A binding site built largely from β-strands offers a broad surface on which nonpolar side chains, charged groups and backbone edges lie close together. A binder must cover the nonpolar patches without burying unpaired charges or hydrogen-bonding groups. Here the surface belongs to a coenzyme Q-binding protein COQ10 START domain-containing protein, and the binder is a nanobody.

Target sequence: MSTVQESIEVEVPLSTAYNQWTQFEDFPRFMEGVEQVTQVDERHNHWRTKVAGVTREFDTEIVDQLPDHKIAWRTLGGEVRQMGVVTFEPLDEARTQVRLAIDFEPDGVAEKAADAMGLVDRRVKGDLKRFKSFVEERGVAEGGWRGRITPGS

Starting nanobody: QVQLQESGGGLVQAGGSLRLSCAASGRIDNLYTMGWFRQAPGTEREFVAAIWWSSGAAYYADSVKGRFTISIDKAKNTVYLQMNSLKPEDTAVYYCAAYNVYSVSPEYYYWGQGTQVTVSS

Predicted structure:
């Protein structure tokens, strides 16, 4: 397994960042290459992705979820083998440190594994930047409202 | 490598208090979270409380909010769980855990051996 780790500071309260991440069906709005996420039940999601012209579908299971603290998941079966975790640390009342790690099985020899890690790292970093813009813009766009994001809505 | 040792468990009447301690041997750095989980017979291990080693920010399960307080003493490499207003439902083996904030699986957690807490009515 190869591991990519990235972090970003978002200018929203802890619960806002956490709650937005629990809305998995919103992921296509900020994650590059994700076309659709469908919540199958409380622990399972179905994903459709298209990366470099290749469409893939796979399921994930939530394996750990601690409100306002962390979400961890893994892929179920198939050719895509990935596990992920996101954690949320309050920096203060208005800022949250988001940390994301992805473990995945790269194809082939060590050289190709290093190339795969670099590609995944760039995408994760970009996705975190888009998540930051997405969650911060929704807070600003709601004006006087707190940007209340209800899990599962 | 980290080894964790819990202490402070015991028998207490409902409404009483206990303080659990967990001493870590080995290095705990700012990318670690420490916490407490518990398991009653016939149940799954459940989260109780966690604390960021870096900031001291704490998180609690809803069932213990307002009654339990988690804290750290970095100089002693130790995490504490102050348990007040104990209820019979709090009876369980309490486990200390330490994990890197980037850990994707519970198998990467370090676990203590557990300490029994029994709350009688």
């Amino acid at each position: 397994m190869s591991t990519v780790q990235e972090s970003i500071e978002v200018e929203v309260p802890l619960s806002t960042a956490y709650n937005q991440w629990t809305q998995f069906e919103d992921f296509p709005r900020f994650m590059e290459g994700v076309e659709q996420v469908t919540q199958v039940d409380e622990r399972h999601n179905h994903w459709r992705t298209k990366v470099a012209g290749v469409t893939r579908e796979f399921d994930t299971e939530i394996v750990d979820q601690l409100p306002d603290h962390k979400i961890a998941w893994r892929t179920l079966g198939g050719e895509v083998r990935q596990m992920g975790v996101v954690t949320f640390e309050p920096l203060d009342e208005a800022r949250t440190q988001v940390r994301l790690a992805i473990d995945f099985e790269p194809d082939g020899v060590a050289e190709k594994a290093a190339d795969a890690m670099g590609l995944v790292d760039r995408r994760v970093k970009g996705d975190l930047k888009r998540f930051k813009s997405f969650v911060e813009e929704r807070g600003v766009a709601e004006g006087g409202w707190r940007g209340r994001i209800t899990p599962g809505s | 490598q980290v080894q964790l040792q819990e202490s402070g468990g015991g028998l207490v009447q409902a409404g009483g208090s206990l303080r659990l301690s967990c001493a870590a041997s080995g290095r705990i750095d700012n990318l670690y979270t420490m916490g407490w989980f518990r398991q009653a017979p016939g149940t799954e291990r459940e989260f109780v409380a966690a604390i960021w080693w870096s900031s001291g920010a704490a998180y609690y399960a809803d069932s213990v909010k307002g009654r339990f307080t988690i804290s750290i003493d970095k100089a002693k490499n130790t995490v504490y769980l102050q348990m007040n207003s104990l209820k019979p439902e709090d009876t369980a083996v309490y486990y200390c855990a330490a994990y890197n904030v980037y850990s994707v699986s519970p198998e990467y957690y370090y676990w203590g051996q557990g300490t029994q807490v029994t709350v009688s009515s």

Residues are numbered sequentially along each chain, not by an antibody convention. All structures and binding effects are computed, not measured. Each variant is made from and compared with the template, the best design up to that point, and every substitution is in the nanobody.

Y102S removes a CDR3 ring that lies across the target's Gln5, Arg99, Leu100 and Ala101. Predicted binding is reduced. Serine only grazes Gln5 and Ala101, and although the nanobody's Val101 gains contact with target Thr87, the lost coverage probably matters more.

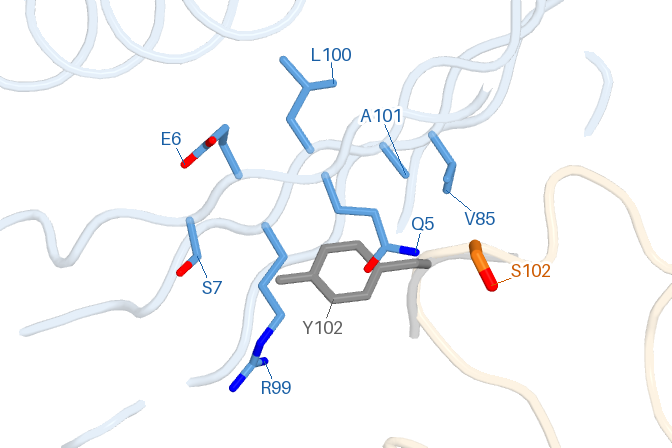
Y102S near Gln5, Arg99, Leu100 and Ala101, with the old side chain gray, the new one orange and target residues blue. The close-ups each come from a single predicted structure, whose polar contacts are dashed; the text goes by what most predictions agree on, which may be fewer bonds.

The next variant combines A57H and S103D. Ala57 in CDR2 rests on the target's Pro90, while Ser103 in CDR3 just brushes its Lys70 and Val85. Predicted binding is improved, and this variant becomes the template. Both new residues keep the old partners, and the nanobody's Val101 meets target Thr87. A larger surface against the proline or an acid near the lysine could help, but this comparison cannot separate them.

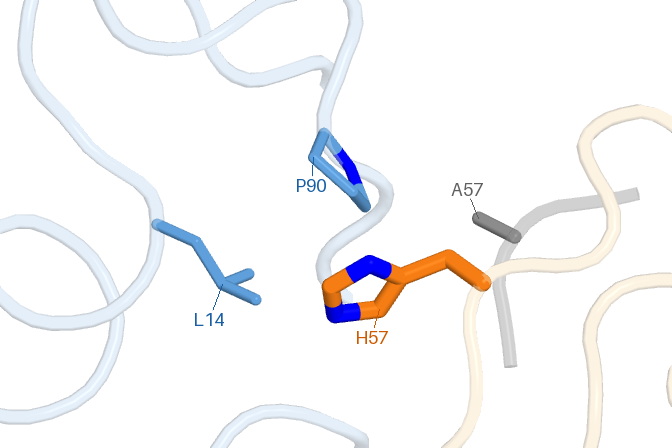
A57H beside the target's Leu14 and Pro90.

L31D replaces a CDR1 leucine touching target Arg99, and S105N a CDR3 serine with no lasting contact. Computed binding goes down. Asn105 reaches target Met83 and Pro106 reaches target Val63, but Asp31 forms no salt bridge with the arginine. The nanobody's Val101 and Tyr102 also lose Arg99 and Leu100, respectively, suggesting that the pair unsettles CDR3.

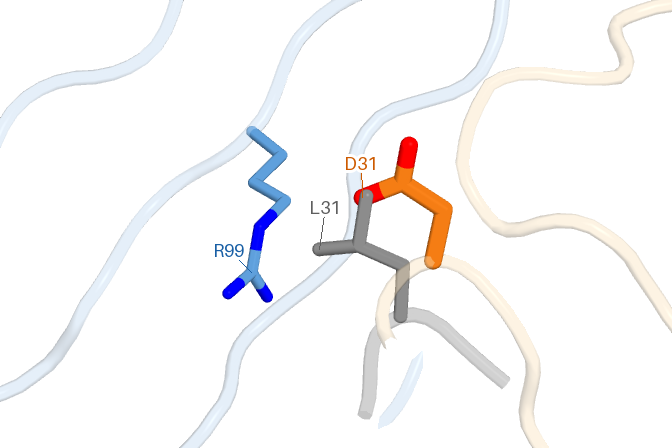
L31D with the target's Arg99.

D103I puts a branched hydrocarbon in place of the aspartate that skims target Lys70 and Val85. The substitution is predicted to be deleterious. Isoleucine makes the same marginal contacts, so packing does not explain the result; the missing charge may.

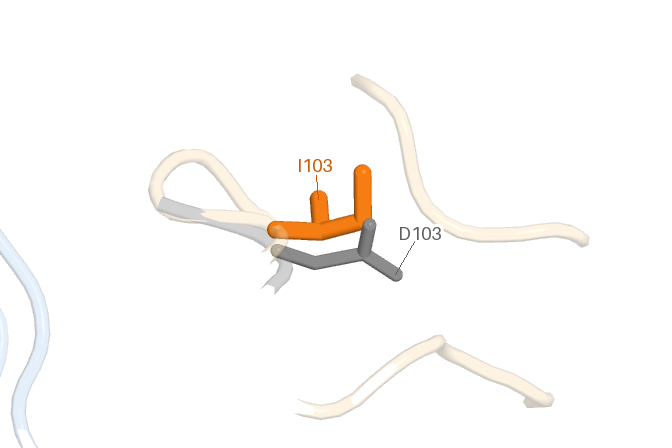
D103I, with no target residue close enough to be drawn.

Tyr99 of CDR3 hydrogen-bonds to the target's His69, and Y99S keeps a hydroxyl but removes the ring that carries it. Predicted binding is far weaker. The nanobody can no longer be placed with confidence, perhaps because serine is too short to reach the histidine or fill the vacated space.

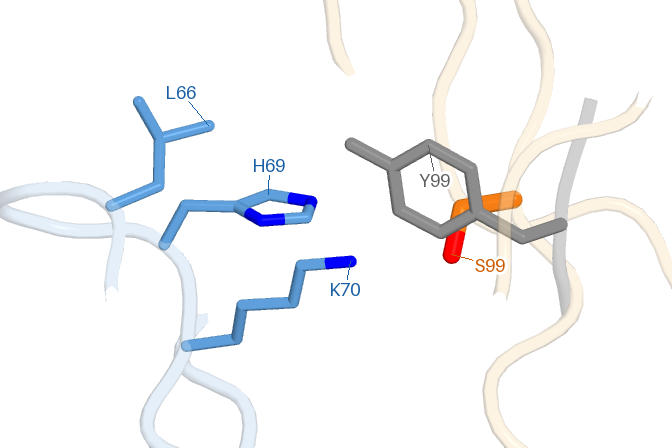
Y99S near the target's Leu66, His69 and Lys70.

Y59A truncates a CDR2 tyrosine that lies against target Asp68 and His69 and hydrogen-bonds to the backbone of Phe88. This is predicted to destabilize the complex severely, and no reliable binding arrangement emerges. A methyl group presumably offers too little here, having no means of hydrogen bonding.

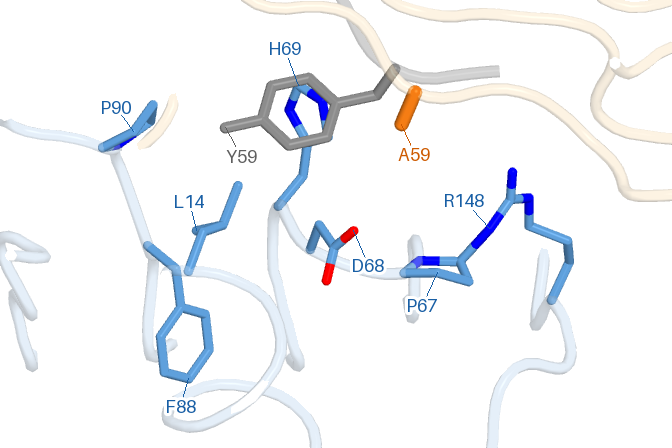
Y59A among the target's Asp68, His69, Phe88 and Pro90.

L31F enlarges the leucine that touches target Arg99. Predicted binding is essentially unchanged, and the template is retained. Phenylalanine keeps that contact, while Val104 and Pro106 pick up the target's Ile102 and Val63, respectively. Either nonpolar side chain seems adequate beside the arginine.

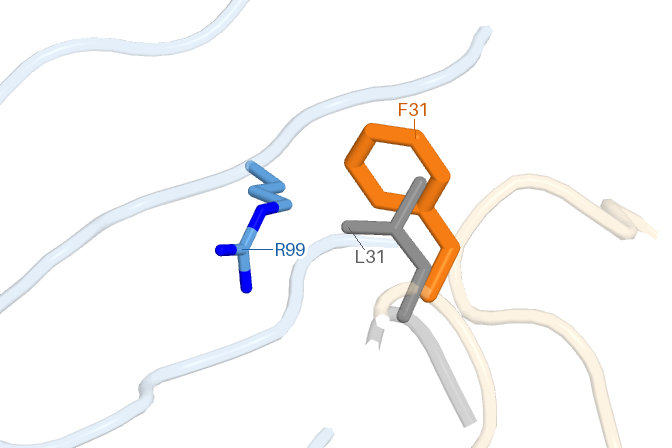
L31F with the target's Arg99.

Ser55 in CDR2 makes only glancing contact with target Glu89 in the template. With S55N, computed binding goes up, and the substitution is carried forward. Asparagine hydrogen-bonds to the backbone of target Pro90, probably because its amide reaches farther than the serine hydroxyl.

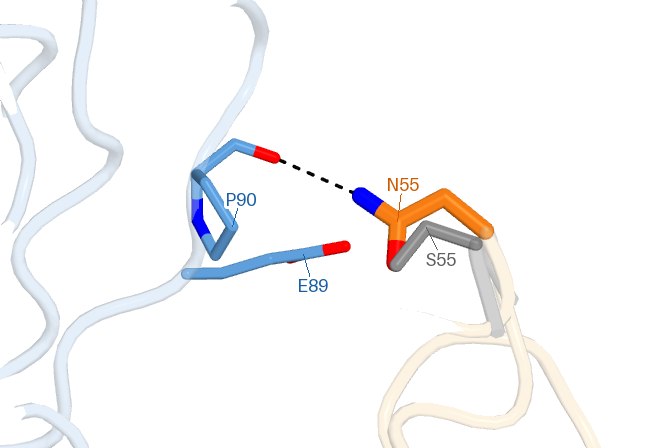
S55N beside the target's Glu89 and Pro90.

V104F and Y109Q alter CDR3 together. Val104 nestles against the target's Met83, Gly84, Val85, Ala101 and Asp103, and Tyr109 hydrogen-bonds to its Lys70. Predicted binding is greatly reduced, leaving the position of the nanobody uncertain. The phenyl ring may be too large for the valine's niche, or glutamine may be a poor substitute for the tyrosine.

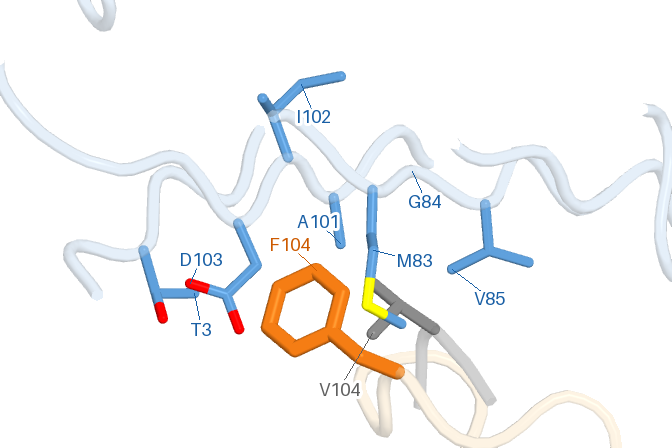
V104F near the target's Met83, Gly84, Val85, Ala101 and Asp103.

Y59T revisits the tyrosine that covers target Asp68 and His69 and now hydrogen-bonds to the backbones of Asp68 and Phe88. The substitution is predicted to be beneficial, giving a new template. Threonine hydrogen-bonds to His69, and the surrounding interface shifts: Trp52 meets target Pro90, Tyr109 lies against target Asp64, and the backbone of Val101 hydrogen-bonds to target Thr87. These gains apparently outweigh contacts lost by the nanobody's Leu31, Thr33 and His57. Since alanine was unfavorable, smallness alone is not the explanation; threonine likely allows a better fit while still supplying a polar link.

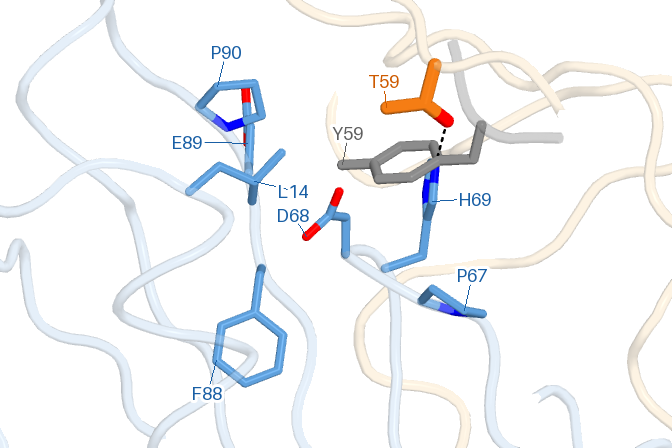
Y59T among the target's Asp68, His69, Phe88 and Pro90.

T59E exchanges that threonine, and its hydrogen bond to target His69, for a carboxylate. Computed binding goes down sharply. The glutamate sits close to the target's Asp68, where like charges probably repel. Trp52 also loses target Phe88, although Tyr109 gains contact with target Lys70.

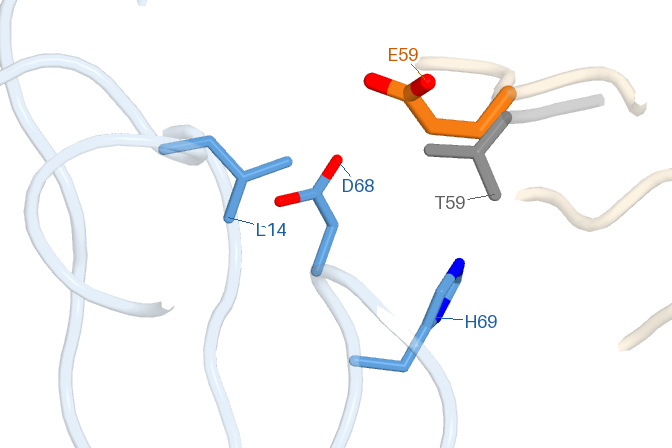
T59E near the target's Leu14, Asp68 and His69.

N55F is paired with D103N. Asn55 at this stage hydrogen-bonds to target Glu89 and the Pro90 backbone, whereas the nanobody's Asp103 just grazes target Val85. Predicted binding is much weaker. Phe55 makes little contact with Glu89 and cannot replace the hydrogen bonds, and Asn103 stays peripheral but loses the charge. Either could be responsible, and new contacts from His57 to the Pro90 backbone and from Val104 to target Met83 do not compensate.

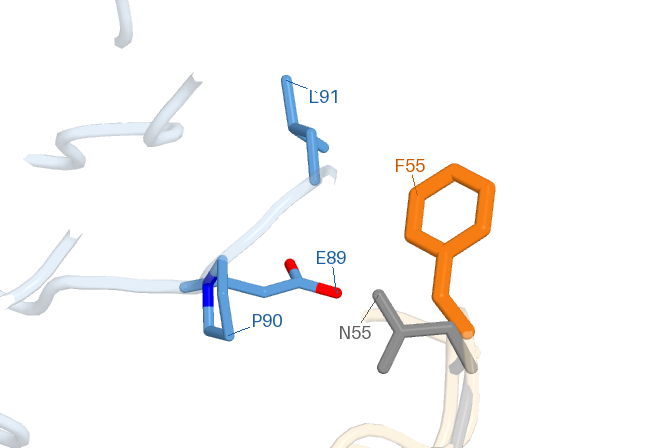
N55F beside the target's Glu89, Pro90 and Leu91.

A50V enlarges a CDR2 alanine at the fringe of target His69, while V104Y replaces the valine seated on target Gly84, Val85, Ala101 and Asp103. The pair is predicted to be strongly deleterious, and no dependable model of the complex results. Both variants with a ring at position 104 thus fare badly, which suggests crowding, though neither tests it alone.

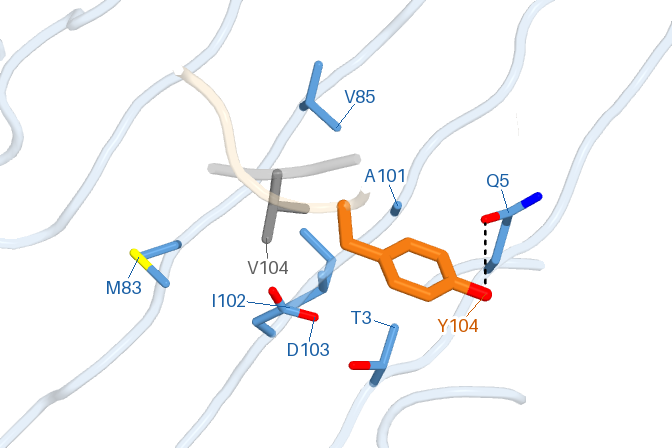
V104Y near the target's Met83, Val85, Ala101 and Asp103.

V101I and P106I both introduce isoleucine into CDR3. Val101 touches target Thr87 and Arg99, with a backbone hydrogen bond to the threonine, and Pro106 rests on target Val63. Predicted binding is markedly reduced. Ile101 retains only Arg99, Ile106 lies against target Ala72 and Met83 instead of Val63, and Tyr102 loses target Leu100 and Ala101. Added bulk or the loss of proline's rigidity may have displaced the loop.

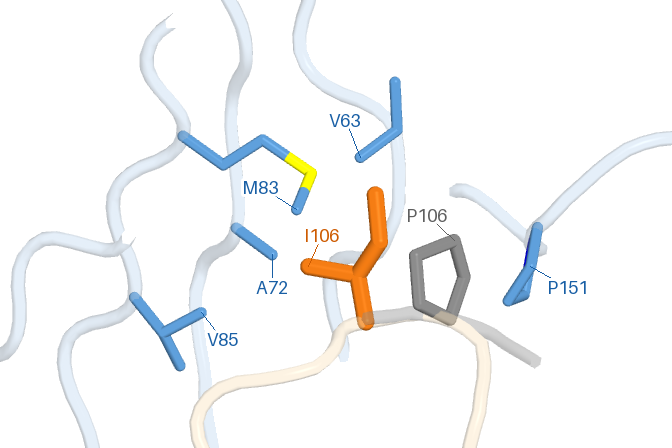
P106I among the target's Val63, Ala72 and Met83.

Y102I offers an aliphatic replacement for the ring spanning target Gln5, Arg99, Leu100 and Ala101. Computed binding goes down. Isoleucine keeps only Gln5, and Val104 loses target Gly84. Together with the serine result, this suggests that the position needs the reach of a broad ring, and that neither a hydroxyl nor hydrophobicity alone suffices.

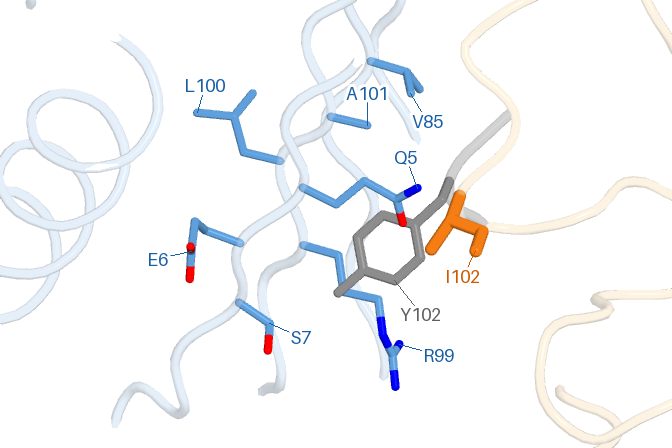
Y102I near the target's Gln5, Arg99, Leu100 and Ala101.

S54R places a positive charge where a CDR2 serine hydrogen-bonds to target Glu89. The change is predicted to destabilize the complex. Arginine does form a salt bridge with Glu89, but it also approaches the target's Arg99, and repulsion may outweigh the gain. A charge must suit all its neighbors.

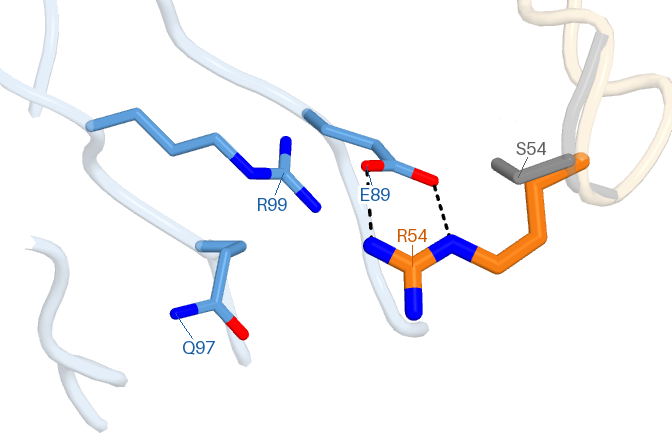
S54R with the target's Glu89, Gln97 and Arg99.

H57F swaps the ring resting on target Pro90 for a nonpolar one. The substitution is predicted to be about neutral, and histidine stays. Phenylalanine keeps Pro90 and adds target Asp92, suggesting that histidine's polar atoms are dispensable here.

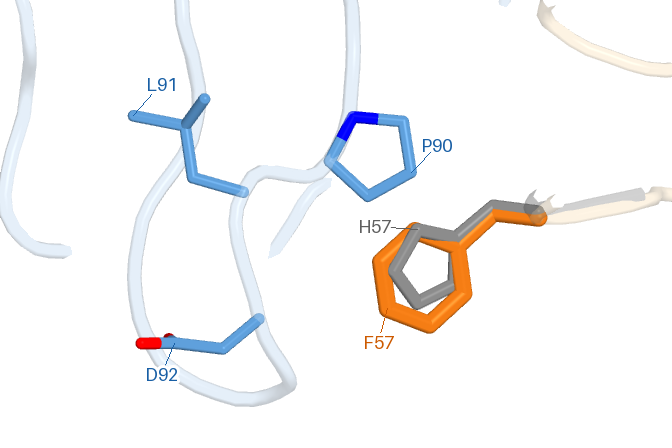
H57F beside the target's Pro90, Leu91 and Asp92.

D103S restores the original serine in place of the aspartate that lightly touches target Val85. Predicted binding is far weaker. Serine makes the same faint contact, and framework Phe47 gains target Arg148, so the contacts do not explain the loss. The reversion does show that the nanobody's Asp103 matters in this template, possibly through longer-range electrostatics or the shape of CDR3.

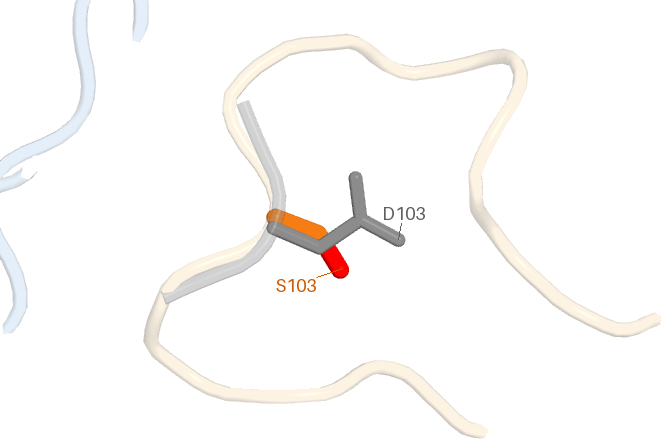
D103S, with no target residue near enough to be drawn.

The best design therefore carries S55N, A57H, Y59T and S103D. Its predicted binding is much stronger than that of the starting nanobody, and its interface is modelled with confidence.

Final nanobody: QVQLQESGGGLVQAGGSLRLSCAASGRIDNLYTMGWFRQAPGTEREFVAAIWWSNGHATYADSVKGRFTISIDKAKNTVYLQMNSLKPEDTAVYYCAAYNVYDVSPEYYYWGQGTQVTVSS

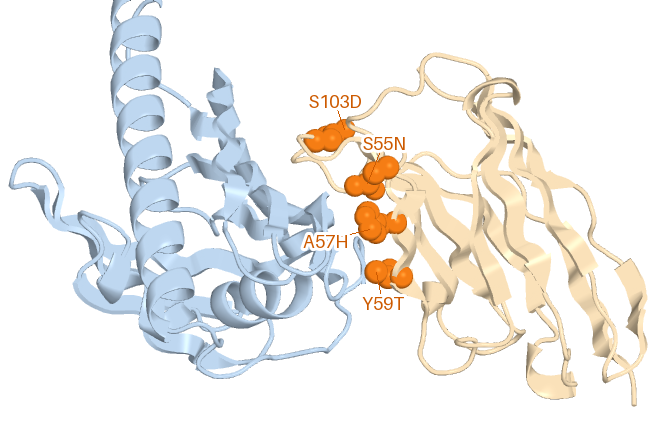
The final complex, with the target pale blue, the nanobody pale orange and side chains that differ from the start shown as orange spheres.

The predictions favor a binder whose CDR2 meets the target's His69 and its stretch from Phe88 to Pro90 with compact, neutral hydrogen-bonding residues: Ser54, Asn55 and Thr59. These flank Trp52, which was never varied, while either histidine or phenylalanine at position 57 covers Pro90. In CDR3, the predictions favor tyrosine at 99, near target His69 and Lys70, tyrosine at 102, across target Gln5 and Arg99 to Ala101, and aspartate at 103 despite its sparse contacts. Val101, Val104, Pro106 and Tyr109 also carry the interface and are best kept, although they were changed only in pairs.

The changes to avoid, by these predictions, are an acid beside target Asp68, a long positive side chain near target Arg99, alanine at binder position 59, loss of the tyrosine rings at 99 and 102 or of the charge at 103, and probably aromatic bulk at 104.